# Nanobody substitutions at the FliS interface

FliS is a flagellar secretion chaperone, here from Gammaproteobacteria, that binds flagellin before its export. The site examined was mostly helical, with a hydrophobic surface bordered by polar and charged residues.

Target sequence: MSVRGAAAYQKVGTQSGAEFATPHRLIQMLLEGALEKMVIAKSHLQRNDIQGKGENINWAIRIIGGLQASIDKDKGGEVAETLASLYNYIVTRLSEANSENDISKIDESIAIIHNIKDGWDGISEEADKIHHQQSSQGE

The binder was a 117-residue nanobody with this starting sequence: QLQLVESGGGLVQAGGSMRLSCAASGSISNYIMGWHRQAPGKQRELVAAIVYKYTLLDDSVKGRFTISRDNTKNTVYLQMNSLKVEDTAVYYCARIALTLLGYYVYWGQGTQVTVSS

Predicted complex (target, then binder):
């Protein structure tokens, strides 16, 4: 098995999900998914639909928790701890927003994830930094 | 270091079913895990991903494939139904590791899936 360089993006210019070409795009989709759940939760809360709000906040918490758990502390050092702390803060704020029905905490969480996503979107696929090859393949 | 070992591939007729397994040497709980595939002459592409029970599926496999995990066995599964010839590829299990400015991927060795017409 061989790992070739980054694919040409002539076919990746479509907007469909069938263009999942890289792990970079997967992370974009998880950040987008978390944002979507938070926006939907806010909308439910504005309409006094507590059940719909709670379901969507819980999904956002799960997605963000998975992003946090996937941080490589061995390679990231203090920078990884900063990102982990930021995700942990968001999960805490969303949990509080859920129990208190507090739109302002949902808004704060949305703003923070937007900032994280803006930074992530700024990494182009040609500038992807590391693809760790699995040593069990015997290459 | 984390090791990922895929199994369950092989030859199957179009319309058939197959289940791939990915055994991890360490915990996969709460991590972003996924399946990618590389067809002959094509680039490796994401097929499915899972974090907790939240799943993402490529549009080409929605309704046909299901990704799941068993955290007590440190194993990720890809259930593939209604297989088509275009599903022929080497399938790789992956765990994504994030840093602040990027990412990298722990890859398995791959398992061949061949769908005959």
């Amino acid at each position: 098995m061989s790992v070739r360089g980054a694919a040409a993006y002539q076919k990746v210019g479509t907007q469909s999900g069938a263009e999942f070409a890289t792990p970079h795009r997967l992370i974009q989709m998880l950040l987008e998914g978390a944002l979507e759940k938070m926006v939907i939760a806010k909308s439910h809360l504005q309409r006094n639909d507590i059940q719909g709000k709670g379901e969507n906040i819980n999904w956002a918490i799960r997605i963000i928790g998975g992003l946090q758990a996937s941080i490589d502390k061995d390679k990231g050092g203090e920078v990884a701890e900063t990102l982990a702390s930021l995700y942990n803060y968001i999960v805490t704020r969303l949990s509080e927003a859920n129990s208190e029905n507090d739109i302002s905490k949902i808004d704060e969480s949305i703003a923070i994830i937007h900032n994280i996503k803006d930074g992530w979107d700024g990494i182009s696929e040609e500038a992807d930094k590391i693809h760790h090859q699995q040593s069990s393949q015997g290459e | 270091q984390l090791q990922l070992v895929e199994s369950g591939g092989g030859l199957v007729q179009a319309g058939g079913s197959m289940r791939l397994s990915c055994a991890a040497s360490g915990s996969i709980s709460n991590y972003i895990m996924g399946w990618h595939r590389q067809a002959p002459g094509k680039q490796r592409e994401l097929v499915a991903a899972i974090v907790y029970k939240y799943t993402l599926l490529d549009d080409s496999v929605k309704g046909r494939f299901t990704i799941s995990r068993d955290n007590t066995k440190n194993t990720v599964y890809l259930q593939m139904n209604s297989l088509k010839v275009e599903d022929t590829a080497v399938y790789y299990c992956a765990r994504i590791a994030l840093t602040l400015l990027g990412y990298y991927v722990y890859w398995g060795q791959g398992t061949q899936v061949t769908v005959s017409s």

Effects on binding were assessed from computed models of each complex, so neither structures nor outcomes were measured. Each design was built on and compared with the reference, meaning the best design so far, initially the starting nanobody.

## Y103Q

With Y103Q, the binder was predicted to bind FliS less tightly. In CDR3, Tyr103 had rested against target Pro23, His24 and Trp120 and hydrogen-bonded to Asp128. The variant could not be placed reliably, but glutamine probably lacked the ring surface to span those residues. Tyr103 stayed.

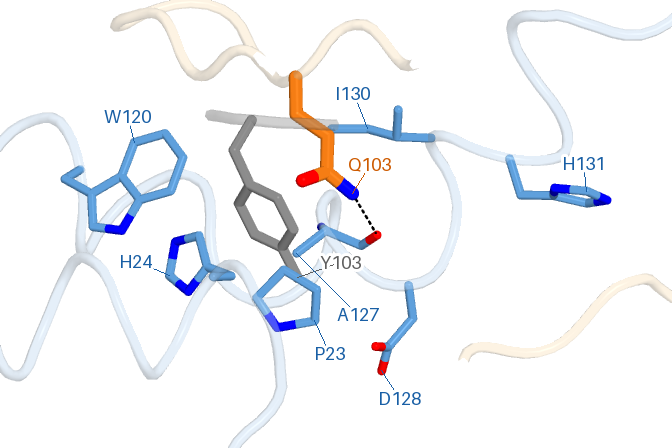
Y103Q is shown with the old side chain gray, the new one orange, and target residues including Pro23, His24, Trp120 and Asp128 blue. These views use one predicted model apiece and draw its polar contacts as dashes; the text follows the consensus of the predictions, so the two can differ.

## T99K, L100W and L101W

Predicted binding under T99K, L100W and L101W was impaired. In CDR3, Leu100 had contacted target Val79 and Leu83, while Thr99 and Leu101 only grazed FliS. Two tryptophans may have crowded the loop, but no dependable pose emerged and the individual effects were unresolved. None was kept.

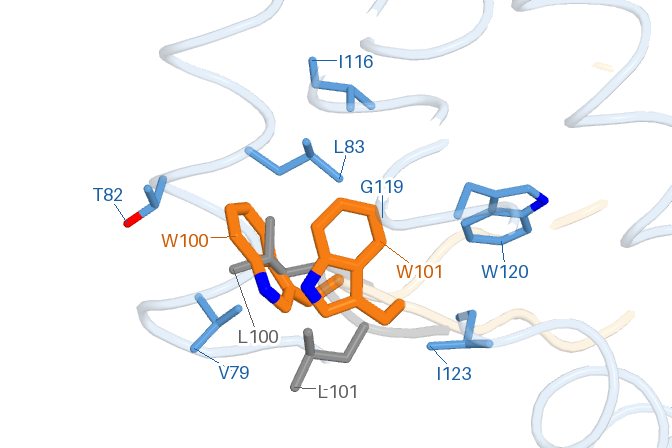
L100W and L101W are shown near target Val79, Leu83, Trp120 and Ile123.

## L101D

With L101D present, the binder's hold was expected to stay about the same. Leu101 in CDR3 had brushed target Ile123, and aspartate made similarly faint contact with Ile123, Ala127 and His131. Such a peripheral position could apparently accept a charge. The reference was unchanged.

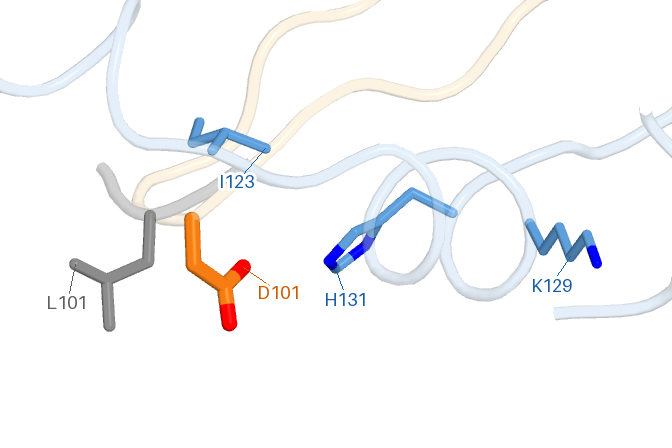
L101D is shown with target Ile123, Lys129 and His131.

## Y54W, L101V and V105L

With Y54W, L101V and V105L, the modelled binder appeared to bind less tightly. Tyr54 in CDR2 had nestled among target Leu30, Trp59 and Ile63. In CDR3, Val105 had met target Pro23, and Leu101 had made little contact. Tryptophan might have been too large at position 54, though an uncertain pose and simultaneous changes left the cause open. The design was dropped.

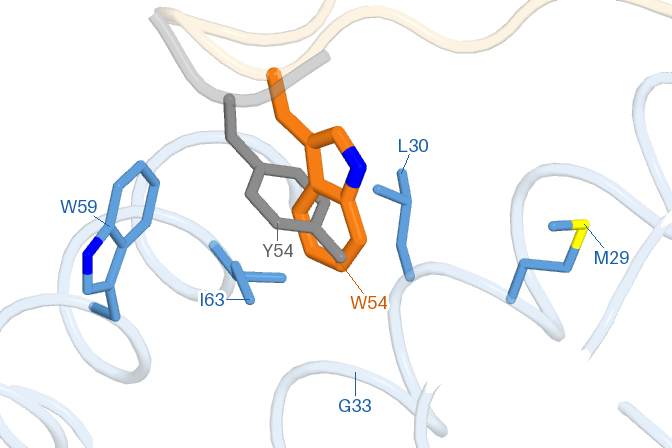
Y54W is shown among target Met29, Leu30, Trp59 and Ile63.

## I32T

Computed binding under I32T was weakened. Ile32 in CDR1 had contacted target Leu30, Leu67 and Ser70, with a backbone hydrogen bond to Ser70. The variant had no reliable placement, but smaller, more polar threonine plausibly suited the two leucines less well. Ile32 was retained.

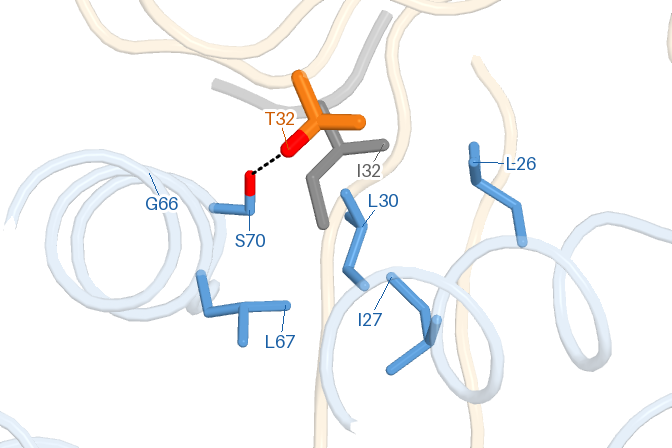
I32T is shown beside target Leu30, Leu67 and Ser70.

## A49L, Y103F and Y106R

With A49L, Y103F and Y106R present, the binder's hold was predicted to loosen. Ala49 in CDR2 had sat against target Leu26, while CDR3's Tyr103 and Tyr106 had hydrogen-bonded to target Asp128 and Asp72, respectively. Crowding by leucine or loss of either hydroxyl could have mattered, but no trustworthy pose was available to distinguish them. The reference stood.

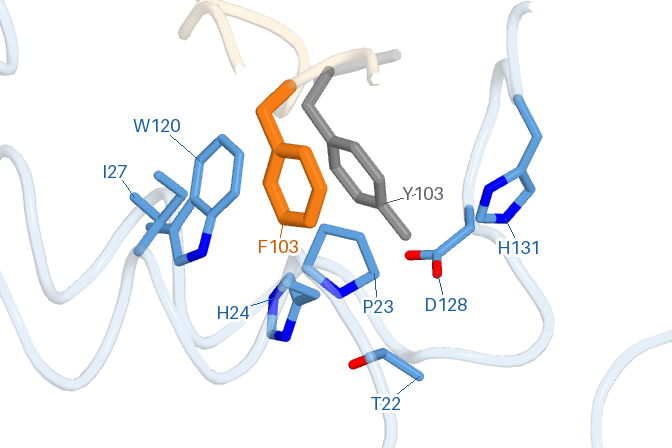
Y103F is overlaid on the reference pose near target Pro23, His24, Trp120 and Asp128.

## L100G

With L100G, the binder was predicted to bind far more tightly. Leu100 in CDR3 had pressed against target Val79 and Leu83, whereas glycine only skimmed those residues, Ala80 and Trp120.

Lighter contact alone did not explain the gain. Glycine takes little room and allows backbone angles that other residues disfavor, so it may have relieved crowding or loop strain. The earlier design containing L100W was consistent with that reading. L100G entered the reference.

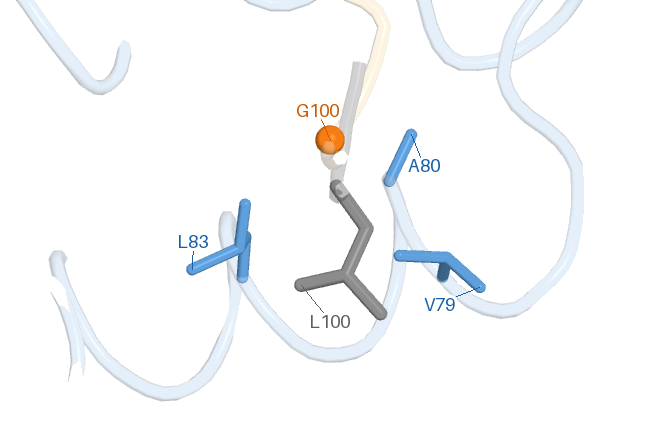
L100G is shown facing target Val79, Ala80 and Leu83.

## V105F

Modelled binding under V105F was impaired. Val105 in CDR3 had contacted target Pro23, and phenylalanine kept that contact while also reaching Ser135. The contacts did not account for the decline, although a rigid aromatic ring may have been awkward to accommodate. Val105 stayed.

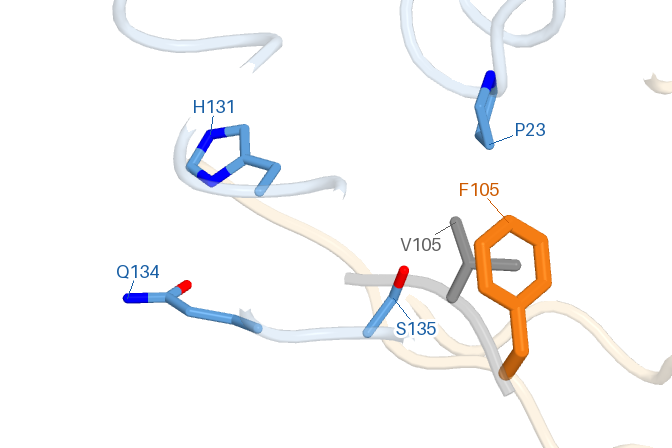
V105F is shown near target Pro23, His131, Gln134 and Ser135.

## Y52Q, Y54F and L98F

Given Y52Q, Y54F and L98F, the binder's hold was expected to loosen greatly. In CDR2, Gln52 only grazed target Arg62 and Gly65, where tyrosine had packed, and Phe54 lost contact with target Leu30. In CDR3, Phe98 kept leucine's contacts and added target Leu83, Tyr87 and Trp120.

Elsewhere, binder Thr99 and Leu101 gained contacts, but Ile32 lost target Leu67. Poorer packing by CDR1 and CDR2 may have outweighed the additions, though no single substitution could be blamed. All were discarded.

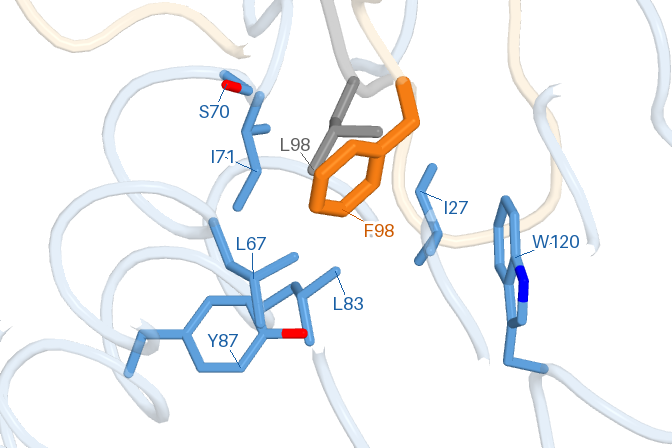
L98F is shown among target Ile27, Leu67, Ile71, Leu83, Tyr87 and Trp120.

## Y54L, D58T and L98M

With Y54L, D58T and L98M, the binder was predicted to bind far less tightly. Leu98 in CDR3 had fitted against target Ile27, Leu67 and Ile71, its backbone hydrogen-bonded to those of target Ser70 and Asp72. In CDR2, Tyr54 had covered target Leu30, Trp59 and Ile63, while Asp58 had scarcely reached target Ala21. Reshaping two hydrophobic contacts at once may have been costly, but the new pose was too uncertain to tell. The reference remained.

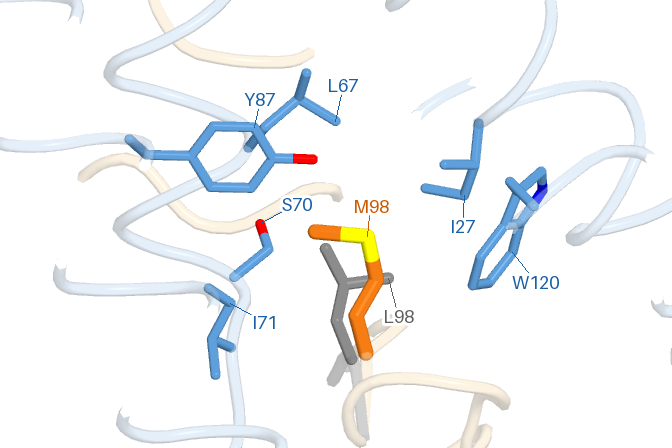
L98M is shown with target Ile27, Leu67, Ser70 and Ile71.

## N30I

Predicted binding under N30I was reduced. Asn30 in CDR1 had lightly touched target Gly65, Gly66 and Ala69. Isoleucine settled against Ala69, but binder Tyr31 lost its contact with that residue. The added hydrophobic group thus seemed to displace a neighbor's packing. Asn30 was retained.

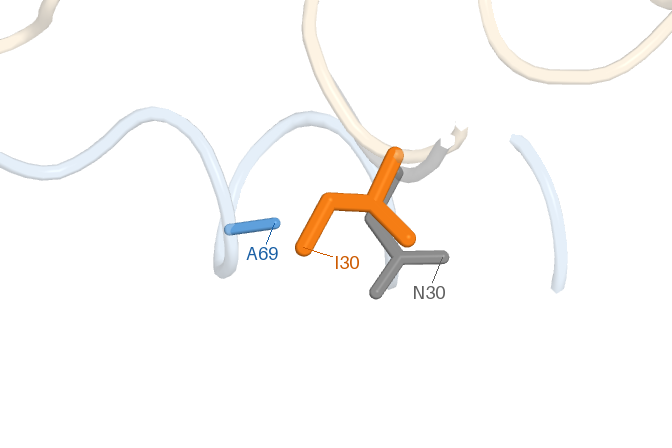
N30I is shown beside target Ala69.

## Y52W, G102Y and Y104F

With Y52W, G102Y and Y104F present, the computed hold on FliS loosened sharply. Tyr52 in CDR2 had lain against target Arg62 and Gly65. In CDR3, Gly102 had skimmed target Trp120, Ile123 and Ala127, and Tyr104 had hydrogen-bonded to target Asp72 while contacting Lys75 and Gln134.

Phenylalanine lacks the hydroxyl for that bond, and the other substitutions added bulk. Either could have contributed, but the variant gave no credible pose. It was set aside.

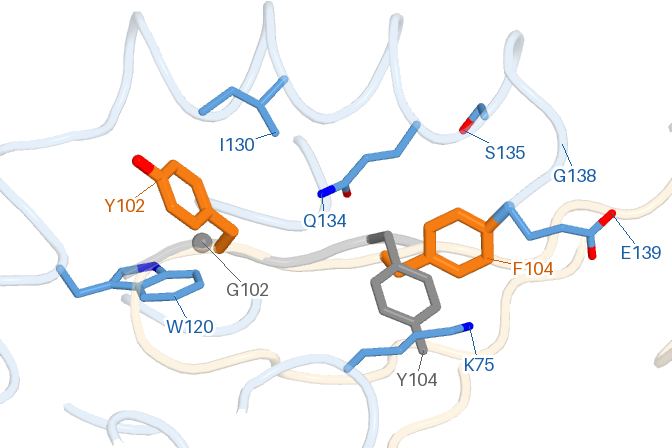
Y104F and G102Y are shown near target Lys75, Trp120, Gln134 and Ser135.

## Y31L

With Y31L, the modelled binder appeared to bind more tightly. Tyr31 in CDR1 had contacted target Ala69 and Ser70, whereas leucine kept only Ala69. Meanwhile, binder Thr99 gained contact with target Gly76. The smaller side chain may have let the loops settle better, although the local contacts offered no clear explanation. Y31L joined L100G in the reference.

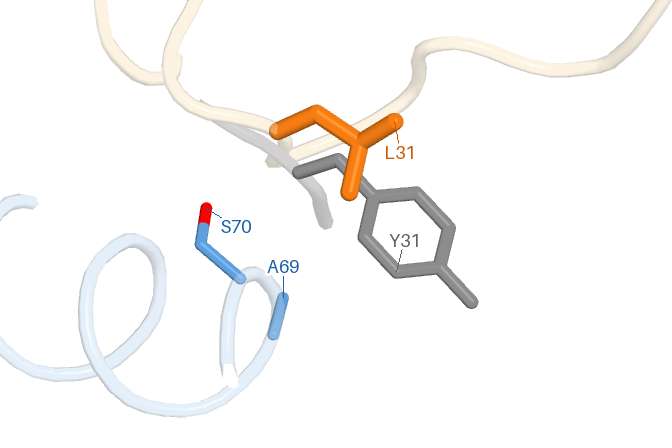
Y31L is shown next to target Ala69 and Ser70.

## Y52R, L57V and Y103R

Predicted binding under Y52R, L57V and Y103R was severely impaired. In CDR2, Arg52 kept tyrosine's contact with target Arg62 and added Gly65, while position 57 still had no steady contact. In CDR3, Arg103 formed a salt bridge with target Asp128 but lost the ring's packing against His24. Binder Leu31 also lost target Ala69.

Repulsion between binder Arg52 and target Arg62, together with lost packing, may have outweighed the salt bridge. None of the substitutions was carried forward.

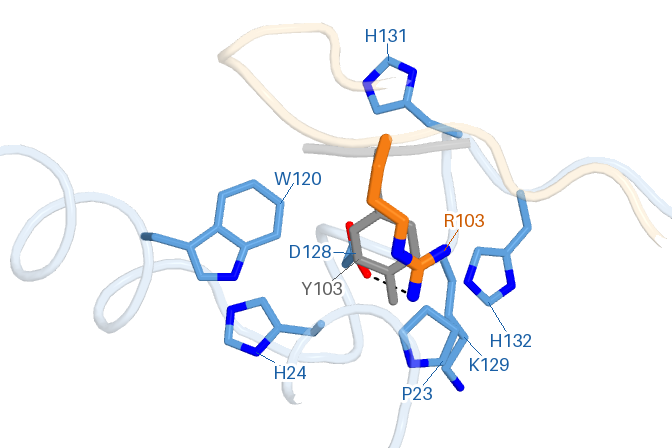
Y103R is shown with target Pro23, His24, Trp120 and Asp128.

## L98V, T99M and V105Y

Given L98V, T99M and V105Y in CDR3, the binder's hold was expected to loosen greatly. Val98 preserved the backbone hydrogen bonds but no longer reached target Leu67 or Ile71. Met99 kept threonine's contacts with target Lys75 and Gly76, and Tyr105 contacted target His131 as well as Pro23.

The pose shifted: binder Leu46 and Tyr52 gained contacts, while Ile32 lost target Leu67 and its hydrogen bond to Ser70. An underfilled hydrophobic patch was one plausible cause, though L98V was not tested alone. The reference was kept.

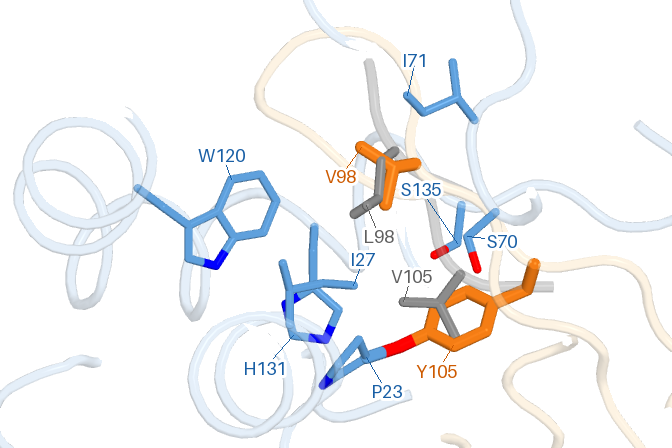
L98V and V105Y are shown with target Pro23, Ile27, Ser70, Ile71 and His131.

## Y52D, K53E and L57Y

With Y52D, K53E and L57Y in CDR2, the binder was predicted to bind more tightly. Asp52 and Glu53 kept their predecessors' contacts with target Arg62 and Trp59, respectively, and both formed salt bridges with Arg62. Tyr57 brushed target Phe20, where leucine had made no steady contact, and binder Tyr103 gained a backbone hydrogen bond to target His131.

Charge complementarity was a likely explanation, since acidic side chains replaced a neutral and a basic one beside an arginine. Their individual contributions were not isolated, and all three substitutions entered the reference.

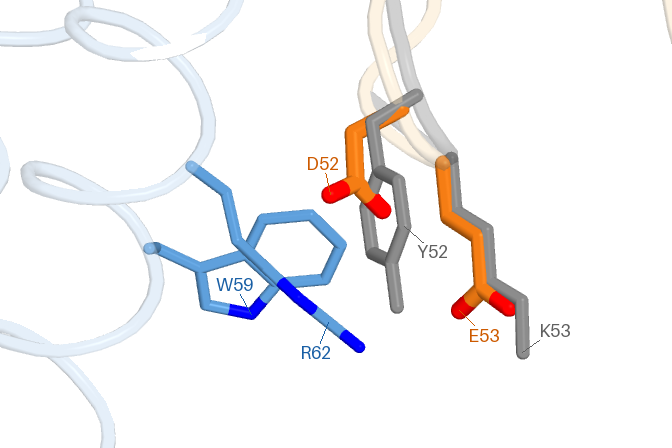
K53E and Y52D are shown beside target Trp59 and Arg62.

## V105L

Computed binding under V105L was essentially preserved. Leucine contacted target Pro23 from CDR3 as valine had, while binder Leu101 lost contact with target Val79. The position seemed to tolerate a slightly larger aliphatic group better than a ring. The reference kept Val105.

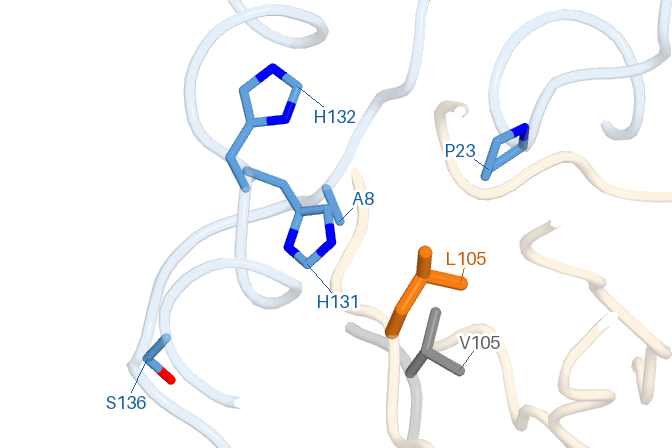
V105L is shown near target Pro23, His131, His132 and Ser136.

## Y31L, Y52D, K53E, L57Y and L100G together

The best design overall carried these five substitutions and was predicted to bind far better than the starting nanobody, with a confidently modelled interface.

Final sequence: QLQLVESGGGLVQAGGSMRLSCAASGSISNLIMGWHRQAPGKQRELVAAIVDEYTLYDDSVKGRFTISRDNTKNTVYLQMNSLKVEDTAVYYCARIALTGLGYYVYWGQGTQVTVSS

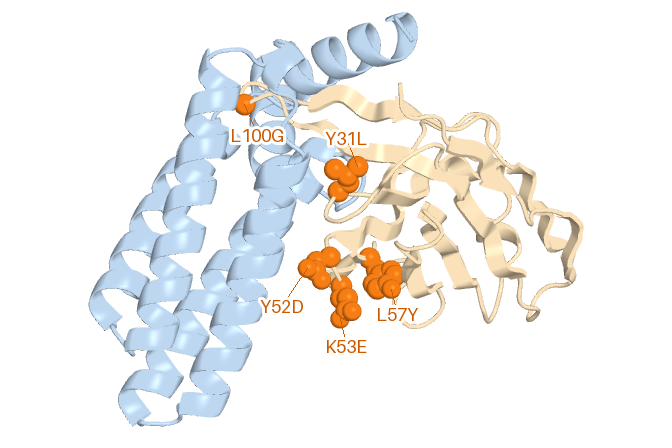
The whole complex is shown with FliS pale blue, the binder pale orange and side chains differing from the start as orange spheres.

## What FliS wanted from a binder

The predictions favored a hydrophobic center, with binder Ile32, Tyr54 and Leu98 covering the patch formed by target Ile27, Leu30, Trp59, Ile63, Leu67 and Ile71. Backbone hydrogen bonds tied binder Leu98 to target Ser70 and Asp72, and the ring of binder Tyr103 spanned target Pro23, His24 and Trp120. Single substitutions supported keeping Ile32 and Tyr103, whereas the evidence for Tyr54 and Leu98 came from combinations.

Around that center, the models preferred glycine at binder position 100, leucine at 31, valine or leucine at 105 and, as part of a combined change, acidic residues at 52 and 53 facing target Arg62. They disfavored isoleucine at binder position 30, threonine at 32, glutamine at 103 and an aromatic ring at 105. Bulk at 100 and, less certainly, positive charge near target Arg62 also appeared best avoided.